How does an antibody hold a surface where small hydrophobic side chains lie among histidines, lysines, arginines and acids? Covering the greasy parts also takes water away from their polar neighbours, which then need new partners. That is the problem at this largely helical site on a DUF2218 domain-containing protein from Aurantimicrobium.

The target sequence: MSDFTLSEHADISIERPERYGKQLASHISHKTEVSEIEGGWQAKIRTGEGKILPQTETLVLEAQAHDEETLAIVKDVLEHHLRKFAAKLEPFDVHWEKTSEV

The starting antibody Fv: VH: EVQLVESGAEVKKPGSSVKVSCKASGDTFSTRVFSWVRQAPGQGLEWMGGIFPGLGETNYAQKFQGRVTITADESTSTAYMELSSLRSEDTAVYYCAREAKIDLETGRSIFALDVWGQGTTVTVSS VL: QSALTQPASVSGSLGQSVTISCTGSSSNIGGGGYVSWYQQHPGKAPNLMIYDTTRASGVSNRFSGSKSGNTASLTISGLQAEDEADYYCSSLDSSNNYVFGGGTKLTVL

A model of the two together, with the target as the first chain:
């Protein structure tokens, strides 16, 4: 399933984005297929896909799916685990926005 | 409105197993975390474990590791907790509870159990 | 033995204030872990009152939560008869599993 009809991303201002991105990818890899890609990691979540893309000062999460229910699951898998791993950090926003490229 | 409805009371013999159900209504089951918390008569709350159906991910308190199995059926929006090798000290009320997601006002994560089932009384006696 | 320590009981008179403490360690509360508070009346399921330092929806402003170091506190002002209940604190441990305090029975005199 390569042509997802729904895509959203969140650009998260968080300290040590590579450290938290790696922790997130490592944890998810125990539950589902995760592969390294340029700039981060890609995870199969149900019939959808998540991407974990650390930048210099932000962590970018992407969620893609063929339906809204699956998209919500992909977003929640990524967000839930990041928030648990980063529970002791200063509060940060996770704001999902539509991505037009698919 | 979100509700968690648990299965009915059970009377069990030592050495047997019990499986308690928790049906969620009015919510998106697969995107929530569900926990099981028990309370023996006159005692406090004790977290047993939980499940995130979106990944099929389970966590168990060390005390119950090896005796508890938590599962979910997304087609019926139902979580299950099975406790094996029952002993008299397993006599308790068993609650299912849902983890809150986010504080809409502040955007902060909420790591707390915001919706609880009515509780299932399990009595283990010979 | 609970990872979070609460007094077994506290009491206060109508209209006064009481504070219930919850002491953990650097692996939970002291490590910046979230703390929540639950009220439980006899025969009822627990009810979420405070998450971290924020009141849950519909909870009276007589209830407030705070934390400092390894200790969280629930303060109930203007005590009313219906506040008589058991109160539990909860946090996440270093493995992100829930832990509960032993509970505190509040008696309103």
């Amino acid at each position: 399933m390569s042509d997802f009809t729904l895509s959203e991303h969140a650009d998260i201002s968080i300290e040590r984005p590579e450290r938290y991105g790696k922790q997130l990818a490592s944890h998810i890899s125990h539950k589902t297929e995760v592969s390294e890609i340029e700039g981060g990691w890609q995870a199969k979540i149900r019939t959808g896909e998540g991407k974990i893309l650390p930048q210099t000062e932000t962590l970018v999460l992407e969620a893609q799916a063929h339906d809204e229910e699956t998209l919500a699951i992909v977003k929640d898998v990524l967000e839930h685990h990041l928030r648990k791993f980063a529970a002791k950090l200063e509060p940060f926003d996770v704001h999902w926005e539509k991505t037009s490229e698919v | 409105e979100v509700q968690l409805v648990e299965s009915g009371a059970e009377v069990k013999k030592p050495g047997s197993s019990v499986k308690v159900s928790c049906k969620a209504s009015g919510d998106t089951f697969s995107t929530r975390v569900f926990s099981w918390v028990r309370q023996a008569p006159g005692q406090g709350l004790e977290w047993m474990g939980g499940i995130f159906p979106g990944l099929g991910e389970t966590n168990y308190a060390q005390k119950f590791q090896g005796r508890v199995t938590i599962t979910a059926d997304e087609s019926t929006s139902t979580a299950y907790m099975e406790l094996s090798s029952l002993r008299s000290e397993d006599t308790a009320v068993y609650y299912c509870a849902r983890e809150a997601k986010i504080d809409l006002e502040t955007g902060r994560s909420i790591f707390a159990l915001d919706v609880w089932g009515q509780g299932t009384t399990v009595t283990v006696s010979s | 033995q609970s990872a979070l320590t609460q007094p077994a009981s506290v009491s206060g008179s109508l209209g006064q204030s009481v504070t219930i403490s919850c002491t953990g360690s650097s692996s939970n509360i002291g490590g910046g872990g979230y703390v929540s508070w639950y009220q439980q009346h006899p025969g009822k399921a627990p009810n979420l009152m405070i998450y971290d330092t924020t009141r849950a929806s519909g909870v009276s402003n007589r209830f407030s939560g705070s934390k400092s170091g390894n200790t969280a506190s629930l303060t109930i002002s203007g005590l009313q008869a219906e506040d008589e209940a058991d109160y539990y604190c909860s946090s996440l441990d270093s493995s992100n599993n829930y832990v509960f305090g032993g509970g505190t029975k509040l008696t309103v005199l």

Every structure and binding outcome here is a prediction, with no experimental measurement behind it. The prefixes H: and L: mark the antibody's heavy and light chains, unprefixed residues belong to the target, and numbering runs sequentially along each chain. Each trial is made from, and compared with, the best design so far, called the template.

Is complex formation favoured or disfavoured by H:E57→Y? Strongly disfavoured, the prediction says. This CDR-H2 glutamate hydrogen-bonds to H27 and H81 and rests against K31. The tyrosine variant has no reliable pose, so we can only infer that a bulky, neutral ring is a poor substitute for a carboxylate beside these histidines.

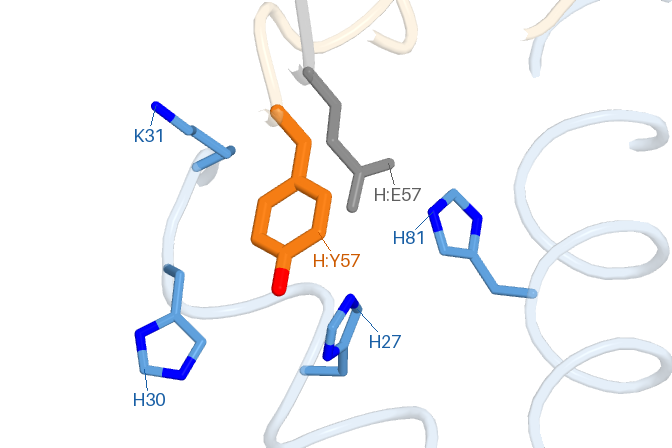
H:E57→Y near H27, K31 and H81, with the old side chain gray, the new one orange and target residues blue. The close-ups each come from a single predicted structure, whose polar contacts are dashed; only those that persist from model to model count as bonds in the text.

Is H:V33→N likely to strengthen binding? No, it is predicted to weaken it. The valine, in CDR-H1, only grazes H80, and the variant cannot be placed with confidence. So faint a contact does little to explain the loss.

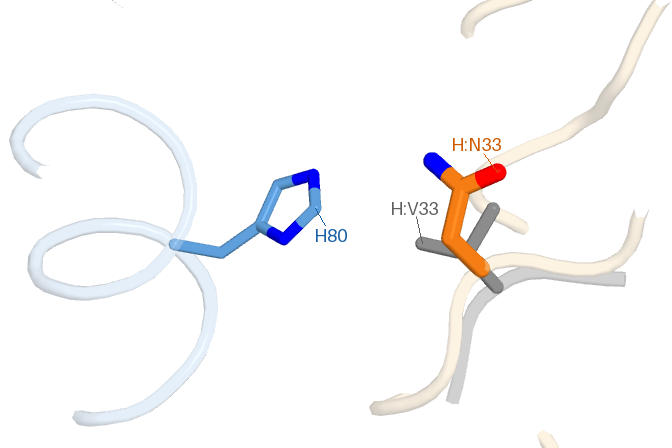
H:V33→N beside the target's H80.

If the template acquires H:S30→T, which way does binding move? Probably nowhere; the prediction stays flat. Serine and threonine both lie against I73 from CDR-H1, and the extra methyl group finds no new partner.

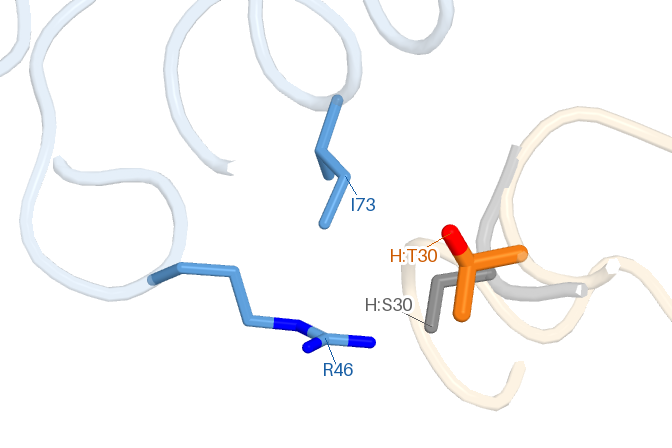
H:S30→T with the target's R46 and I73.

Does H:E57→D favour or disfavour the complex? It favours it, by a large computed margin. Aspartate keeps the hydrogen bonds to H27 and H81 and the packing against K31 and H81, and now presses on H27 too. Nearby, H:L55 reaches I28 and H81, and the H:G56 backbone bonds to K31, although H:S109 loses its packing on R83. The same charge on a shorter stalk seems to let the whole loop settle closer. This variant becomes the template.

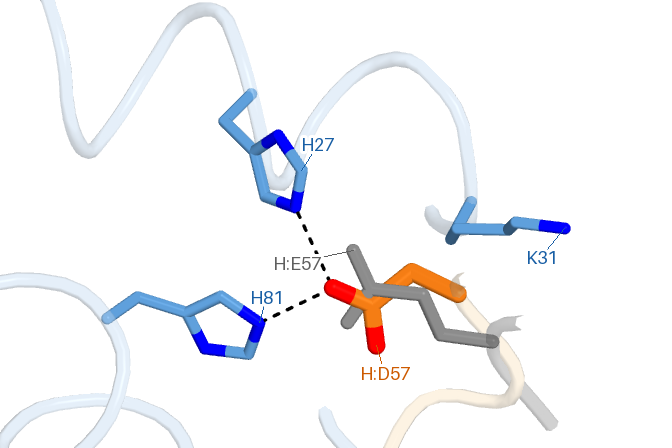
H:E57→D among H27, K31 and H81.

Should we expect tighter binding from H:L55→W + H:R108→L? No, the pair is predicted to weaken it greatly. In the template, H:L55 nestles among I28, K31, V77 and H81, while H:R108 in CDR-H3 leans on P91. No trustworthy pose emerges for the variant. Tryptophan may be too large for the leucine's niche, but either mutation could be responsible.

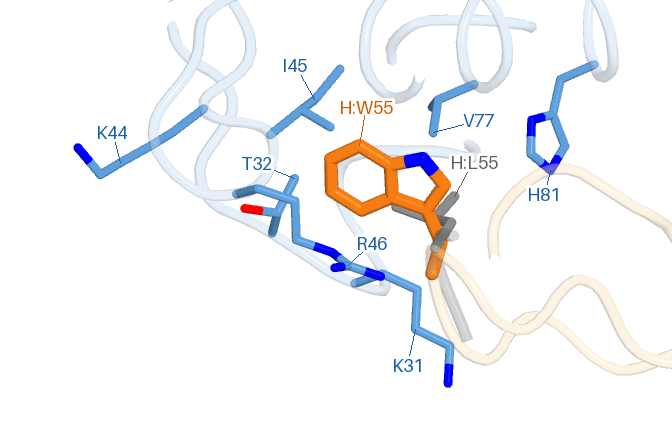
H:L55→W overlaid on the template's pose, near K31, R46, V77 and H81.

Suppose the template takes H:R108→H alone: where does binding go? Steeply downward, as modelled. Arginine's contact with P91 disappears, histidine finds no lasting partner, and the L:S27 backbone loses its hydrogen bond to K88. Arginine's reach or its charge plausibly helps seat the antibody against this target loop.

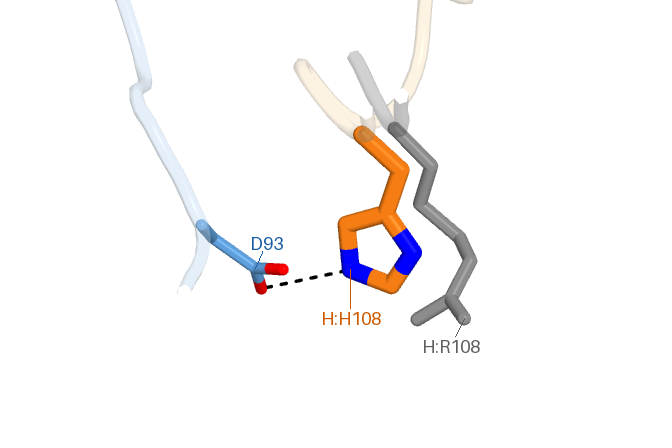
H:R108→H near the target's D93, with the template overlaid on the new pose.

Is association helped or hindered by L:N28→D + L:G32→Y? Helped, according to the prediction. Both sit in CDR-L1, where position L:28 merely brushes K88 before and after. The glycine has no stable contact, but tyrosine spreads across L89, E90 and P91. Meanwhile L:L92 gains packing on K84 and a backbone hydrogen bond to K88. The ring is a tempting explanation, yet this trial cannot divide the credit. Both mutations enter the template.

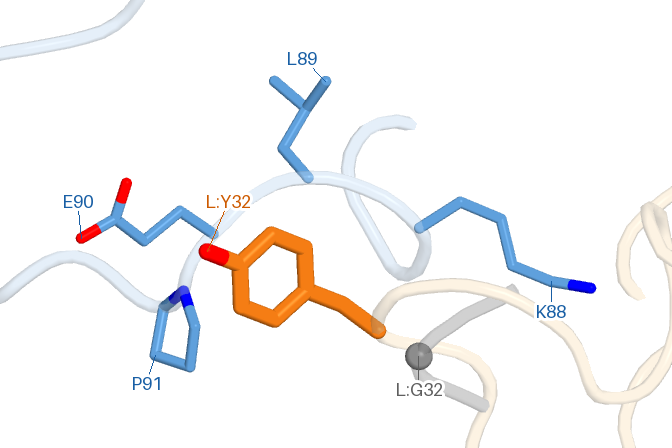
L:G32→Y with K88, L89, E90 and P91.

Is L:S27→I + L:N96→E likely to improve binding? No, computed binding is far weaker. Isoleucine gives up the serine's backbone hydrogen bond to K88. In CDR-L3, glutamate touches K84 and F85 but lacks asparagine's bond to the K84 backbone, perhaps because a carboxylate has no hydrogen to donate. CDR-H2 also loses contacts with H27, I28 and K31, suggesting that the pair disturbs the wider fit.

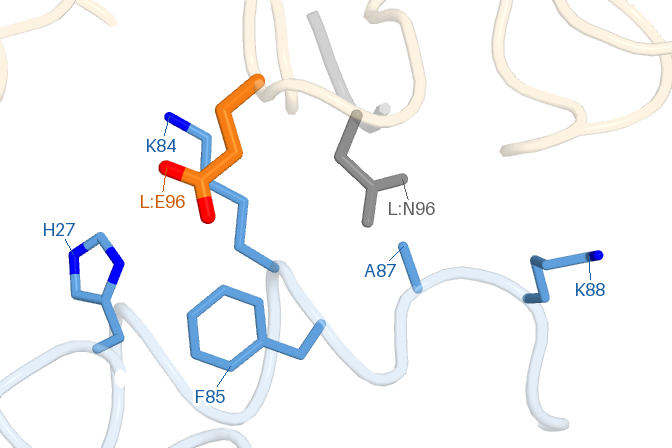
L:N96→E near K84, F85, A87 and K88.

With L:N96→G by itself, which direction does binding take? Downward, in the prediction. Glycine loses the hydrogen bond to the K84 backbone and scarcely reaches that residue, and L:L92 slips off K84 too. Here the asparagine is isolated, and its amide appears to be a useful fastening near the helix end.

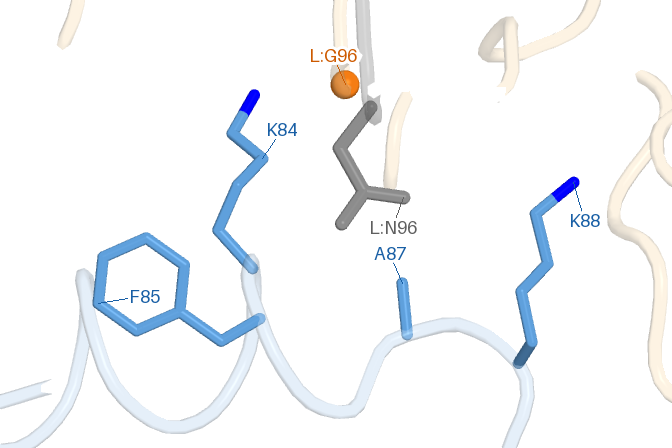
L:N96→G with the target's K84, F85, A87 and K88.

Is complex formation favoured or disfavoured by H:F52→Y? Favoured, as computed. The CDR-H2 ring still lies against D76, V77, H80 and H81, and tyrosine adds hydrogen bonds to D76 and the V77 backbone. Packing of H:V33 on H80 and L:L92 on K84 is lost, but adding polar partners to an already seated ring apparently outweighs that. The template takes this mutation.

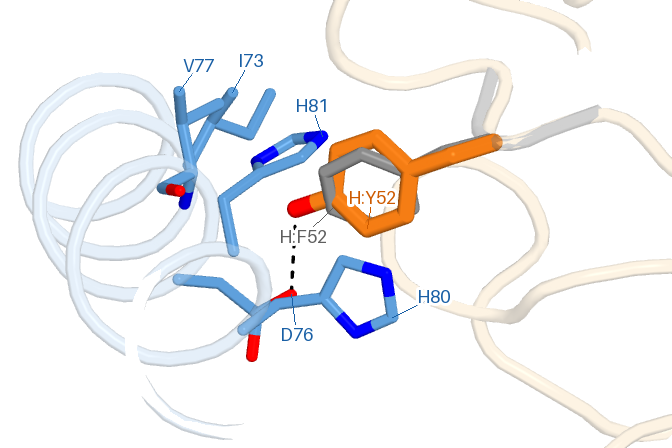
H:F52→Y among I73, D76, V77, H80 and H81.

Would H:S109→Y strengthen binding? No, it is predicted to be neutral. The CDR-H3 serine only skims R83, whereas tyrosine lies against it and hydrogen-bonds to H80, and the L:D28 backbone gains a bond to K88. However, H:P53 loses its backbone bond to R46 and H:I102 its packing on R83. Gains and losses seem to cancel, and the template stands.

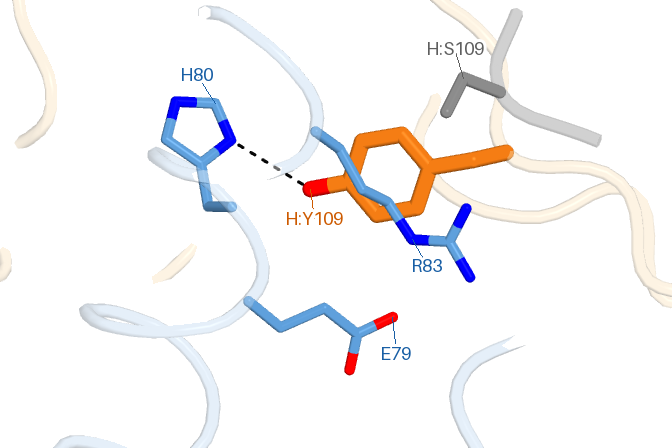
H:S109→Y beside E79, H80 and R83.

Imagine the template with H:V33→Q: does binding rise or fall? It is expected to stay level. Valine's glancing contact with H80 gives way to a hydrogen bond to K84, and H:S109 bonds to R83. Glutamine's extra length may explain why it is tolerated where asparagine is not, though the templates differ. Valine stays.

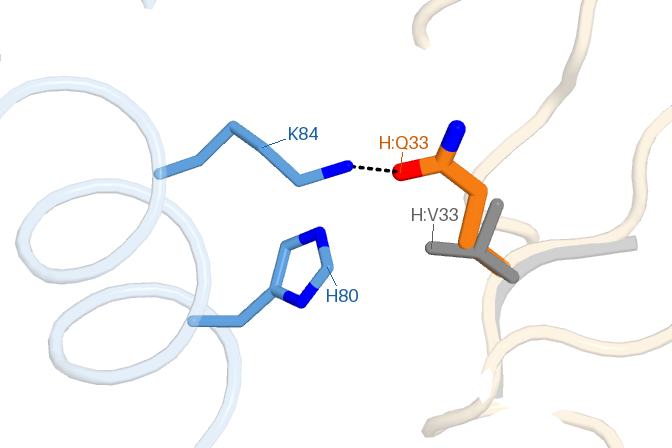
H:V33→Q with H80 and K84.

Does L:L92→W favour or disfavour the complex? Neither; predicted formation is about the same. This CDR-L3 position trades a backbone bond to K88 for packing on K84 and A87. Around it, L:Y32 exchanges P91 for K88, L:Y34 bonds to the A87 backbone, and L:N96 loses its bond to K84, while H:S30 meets I73. The contacts are reshuffled without evident profit, so leucine remains.

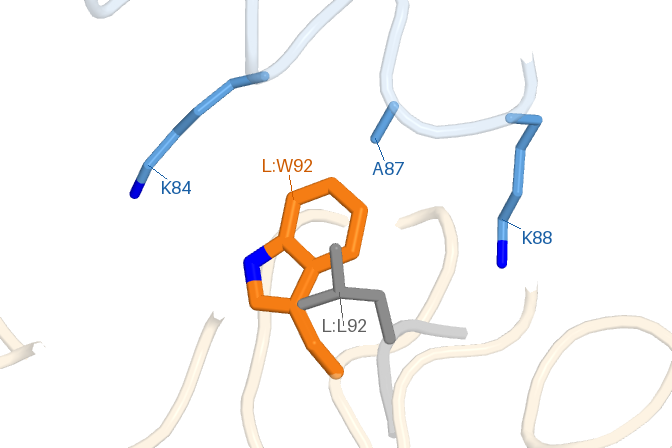
L:L92→W near K84, A87 and K88.

Is L:D28→S likely to tighten binding? No, the computed effect is neutral. Either residue hardly reaches K88. Elsewhere L:Y34 bonds to A87 and L:N96 gains bonds to K84 and K88, while the salt bridge from H:E99 to K84 goes. Aspartate stays but looks dispensable, which points toward L:Y32 as the source of their joint gain.

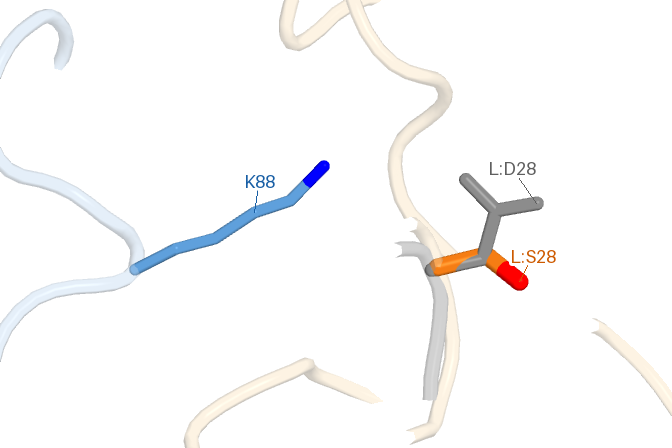
L:D28→S beside K88.

If the template acquires H:G56→I, which way does binding move? Downward, the model suggests. Glycine's backbone hydrogen bond to K31 dwindles to a marginal touch, and packing is lost between H:Y52 and D76 and between H:D57 and H81. A branched side chain probably resists the shape that glycine allows CDR-H2 to adopt.

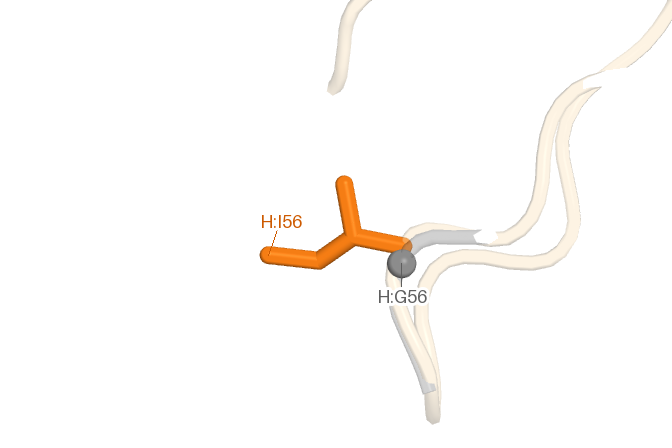
H:G56→I, with no target residue near enough to be drawn.

Is association helped or hindered by L:Y32→E? Neither, by prediction. Tyrosine's contacts with L89, E90 and P91 give way to glutamate lying against K88. H:S30 meets I73 and L:Y34 bonds to the A87 backbone, while the H:E99 salt bridge and the L:L92 bond to K88 disappear. Tyrosine is kept, but the ring is evidently not essential: different side chains may engage this loop equally well.

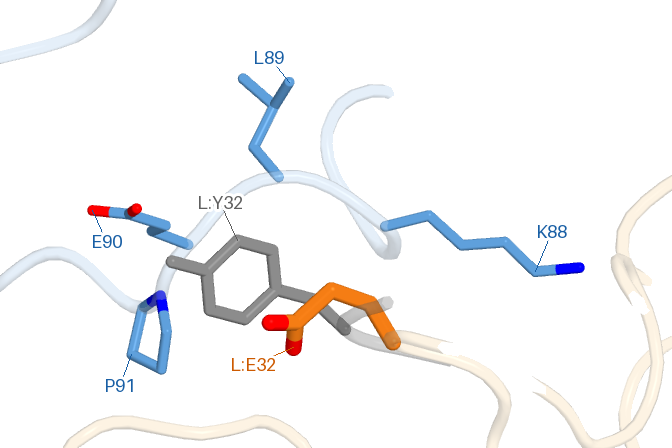
L:Y32→E with K88, L89, E90 and P91.

Is stronger binding likely from H:D57→T + H:R108→V? No, it is predicted to be much weaker. The pair removes both the carboxylate that bonds to H27 and H81 and the long side chain that reaches P91, and the resulting pose is uncertain. Each position is sensitive when mutated alone, so both may contribute.

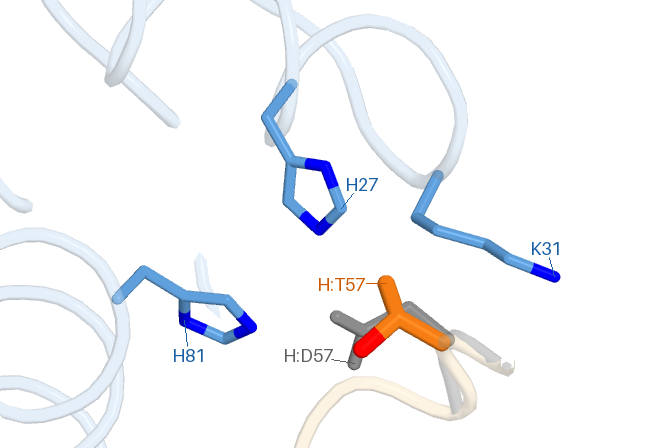
H:D57→T overlaid on the template's pose, near H27, K31 and H81.

Give the template L:L92→Y, and where does binding go? Probably nowhere; the prediction hardly moves. Tyrosine keeps the backbone bond to K88 and adds contact with A87, whose backbone also bonds to L:Y34. As with tryptophan, a larger side chain brings no clear advantage, and the template is unchanged.

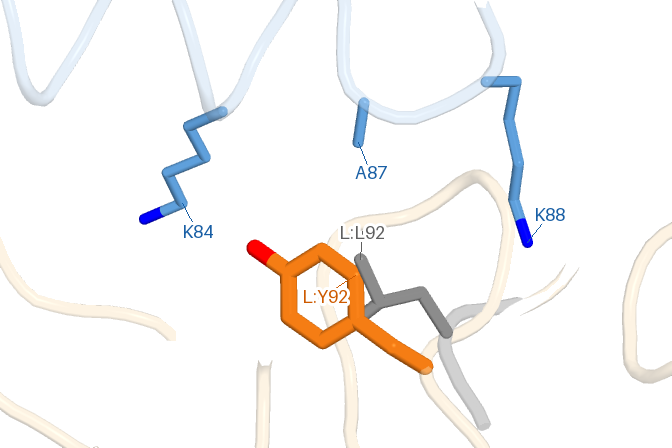
L:L92→Y near K84, A87 and K88.

The best design of the series carries H:F52→Y + H:E57→D + L:N28→D + L:G32→Y. Its predicted binding ranks far above that of the start, and its interface is modelled with confidence.

Its sequence: VH: EVQLVESGAEVKKPGSSVKVSCKASGDTFSTRVFSWVRQAPGQGLEWMGGIYPGLGDTNYAQKFQGRVTITADESTSTAYMELSSLRSEDTAVYYCAREAKIDLETGRSIFALDVWGQGTTVTVSS VL: QSALTQPASVSGSLGQSVTISCTGSSSDIGGYGYVSWYQQHPGKAPNLMIYDTTRASGVSNRFSGSKSGNTASLTISGLQAEDEADYYCSSLDSSNNYVFGGGTKLTVL

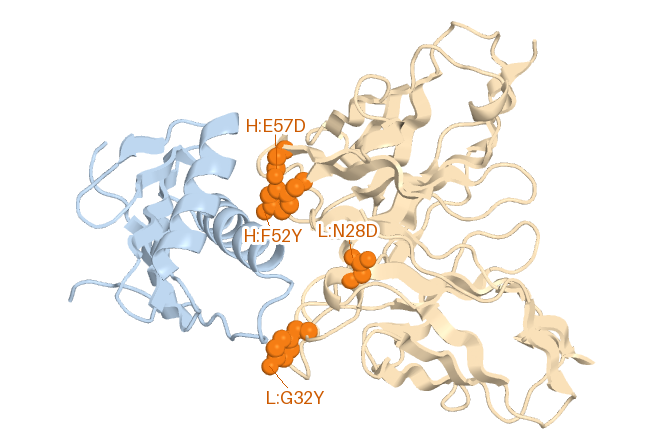
The whole final complex, with the target pale blue, the antibody pale orange and the side chains that differ from the start as orange spheres.

What, then, does this target want? The predictions favour, above all, a closely fitted CDR-H2. That means a short acid at H:57 for H27 and H81, a tyrosine at H:52 that both packs and hydrogen-bonds around D76 and V77, and glycine at H:56 beside K31. Leucine at H:55 fits against I28 and V77, though it is never varied alone. The final model also holds salt bridges from H:E74 to R46, H:E99 to K84 and H:K101 to D76, none tested by direct mutation.

Along the stretch from K84 to P91, the predictions favour arginine at H:108, asparagine at L:96, and a side chain at L:32 that reaches the target loop, with tyrosine and glutamate doing about equally well. Positions H:30, H:109, L:28 and L:92 tolerate the single mutations tried without gaining from them.

They argue against tyrosine at H:57, a branched residue at H:56, histidine at H:108, asparagine at H:33 and removal of the amide at L:96. Added contacts alone often leave predicted binding flat, while the single mutations that raise it are small ones that preserve a residue's existing partners and refine its fit.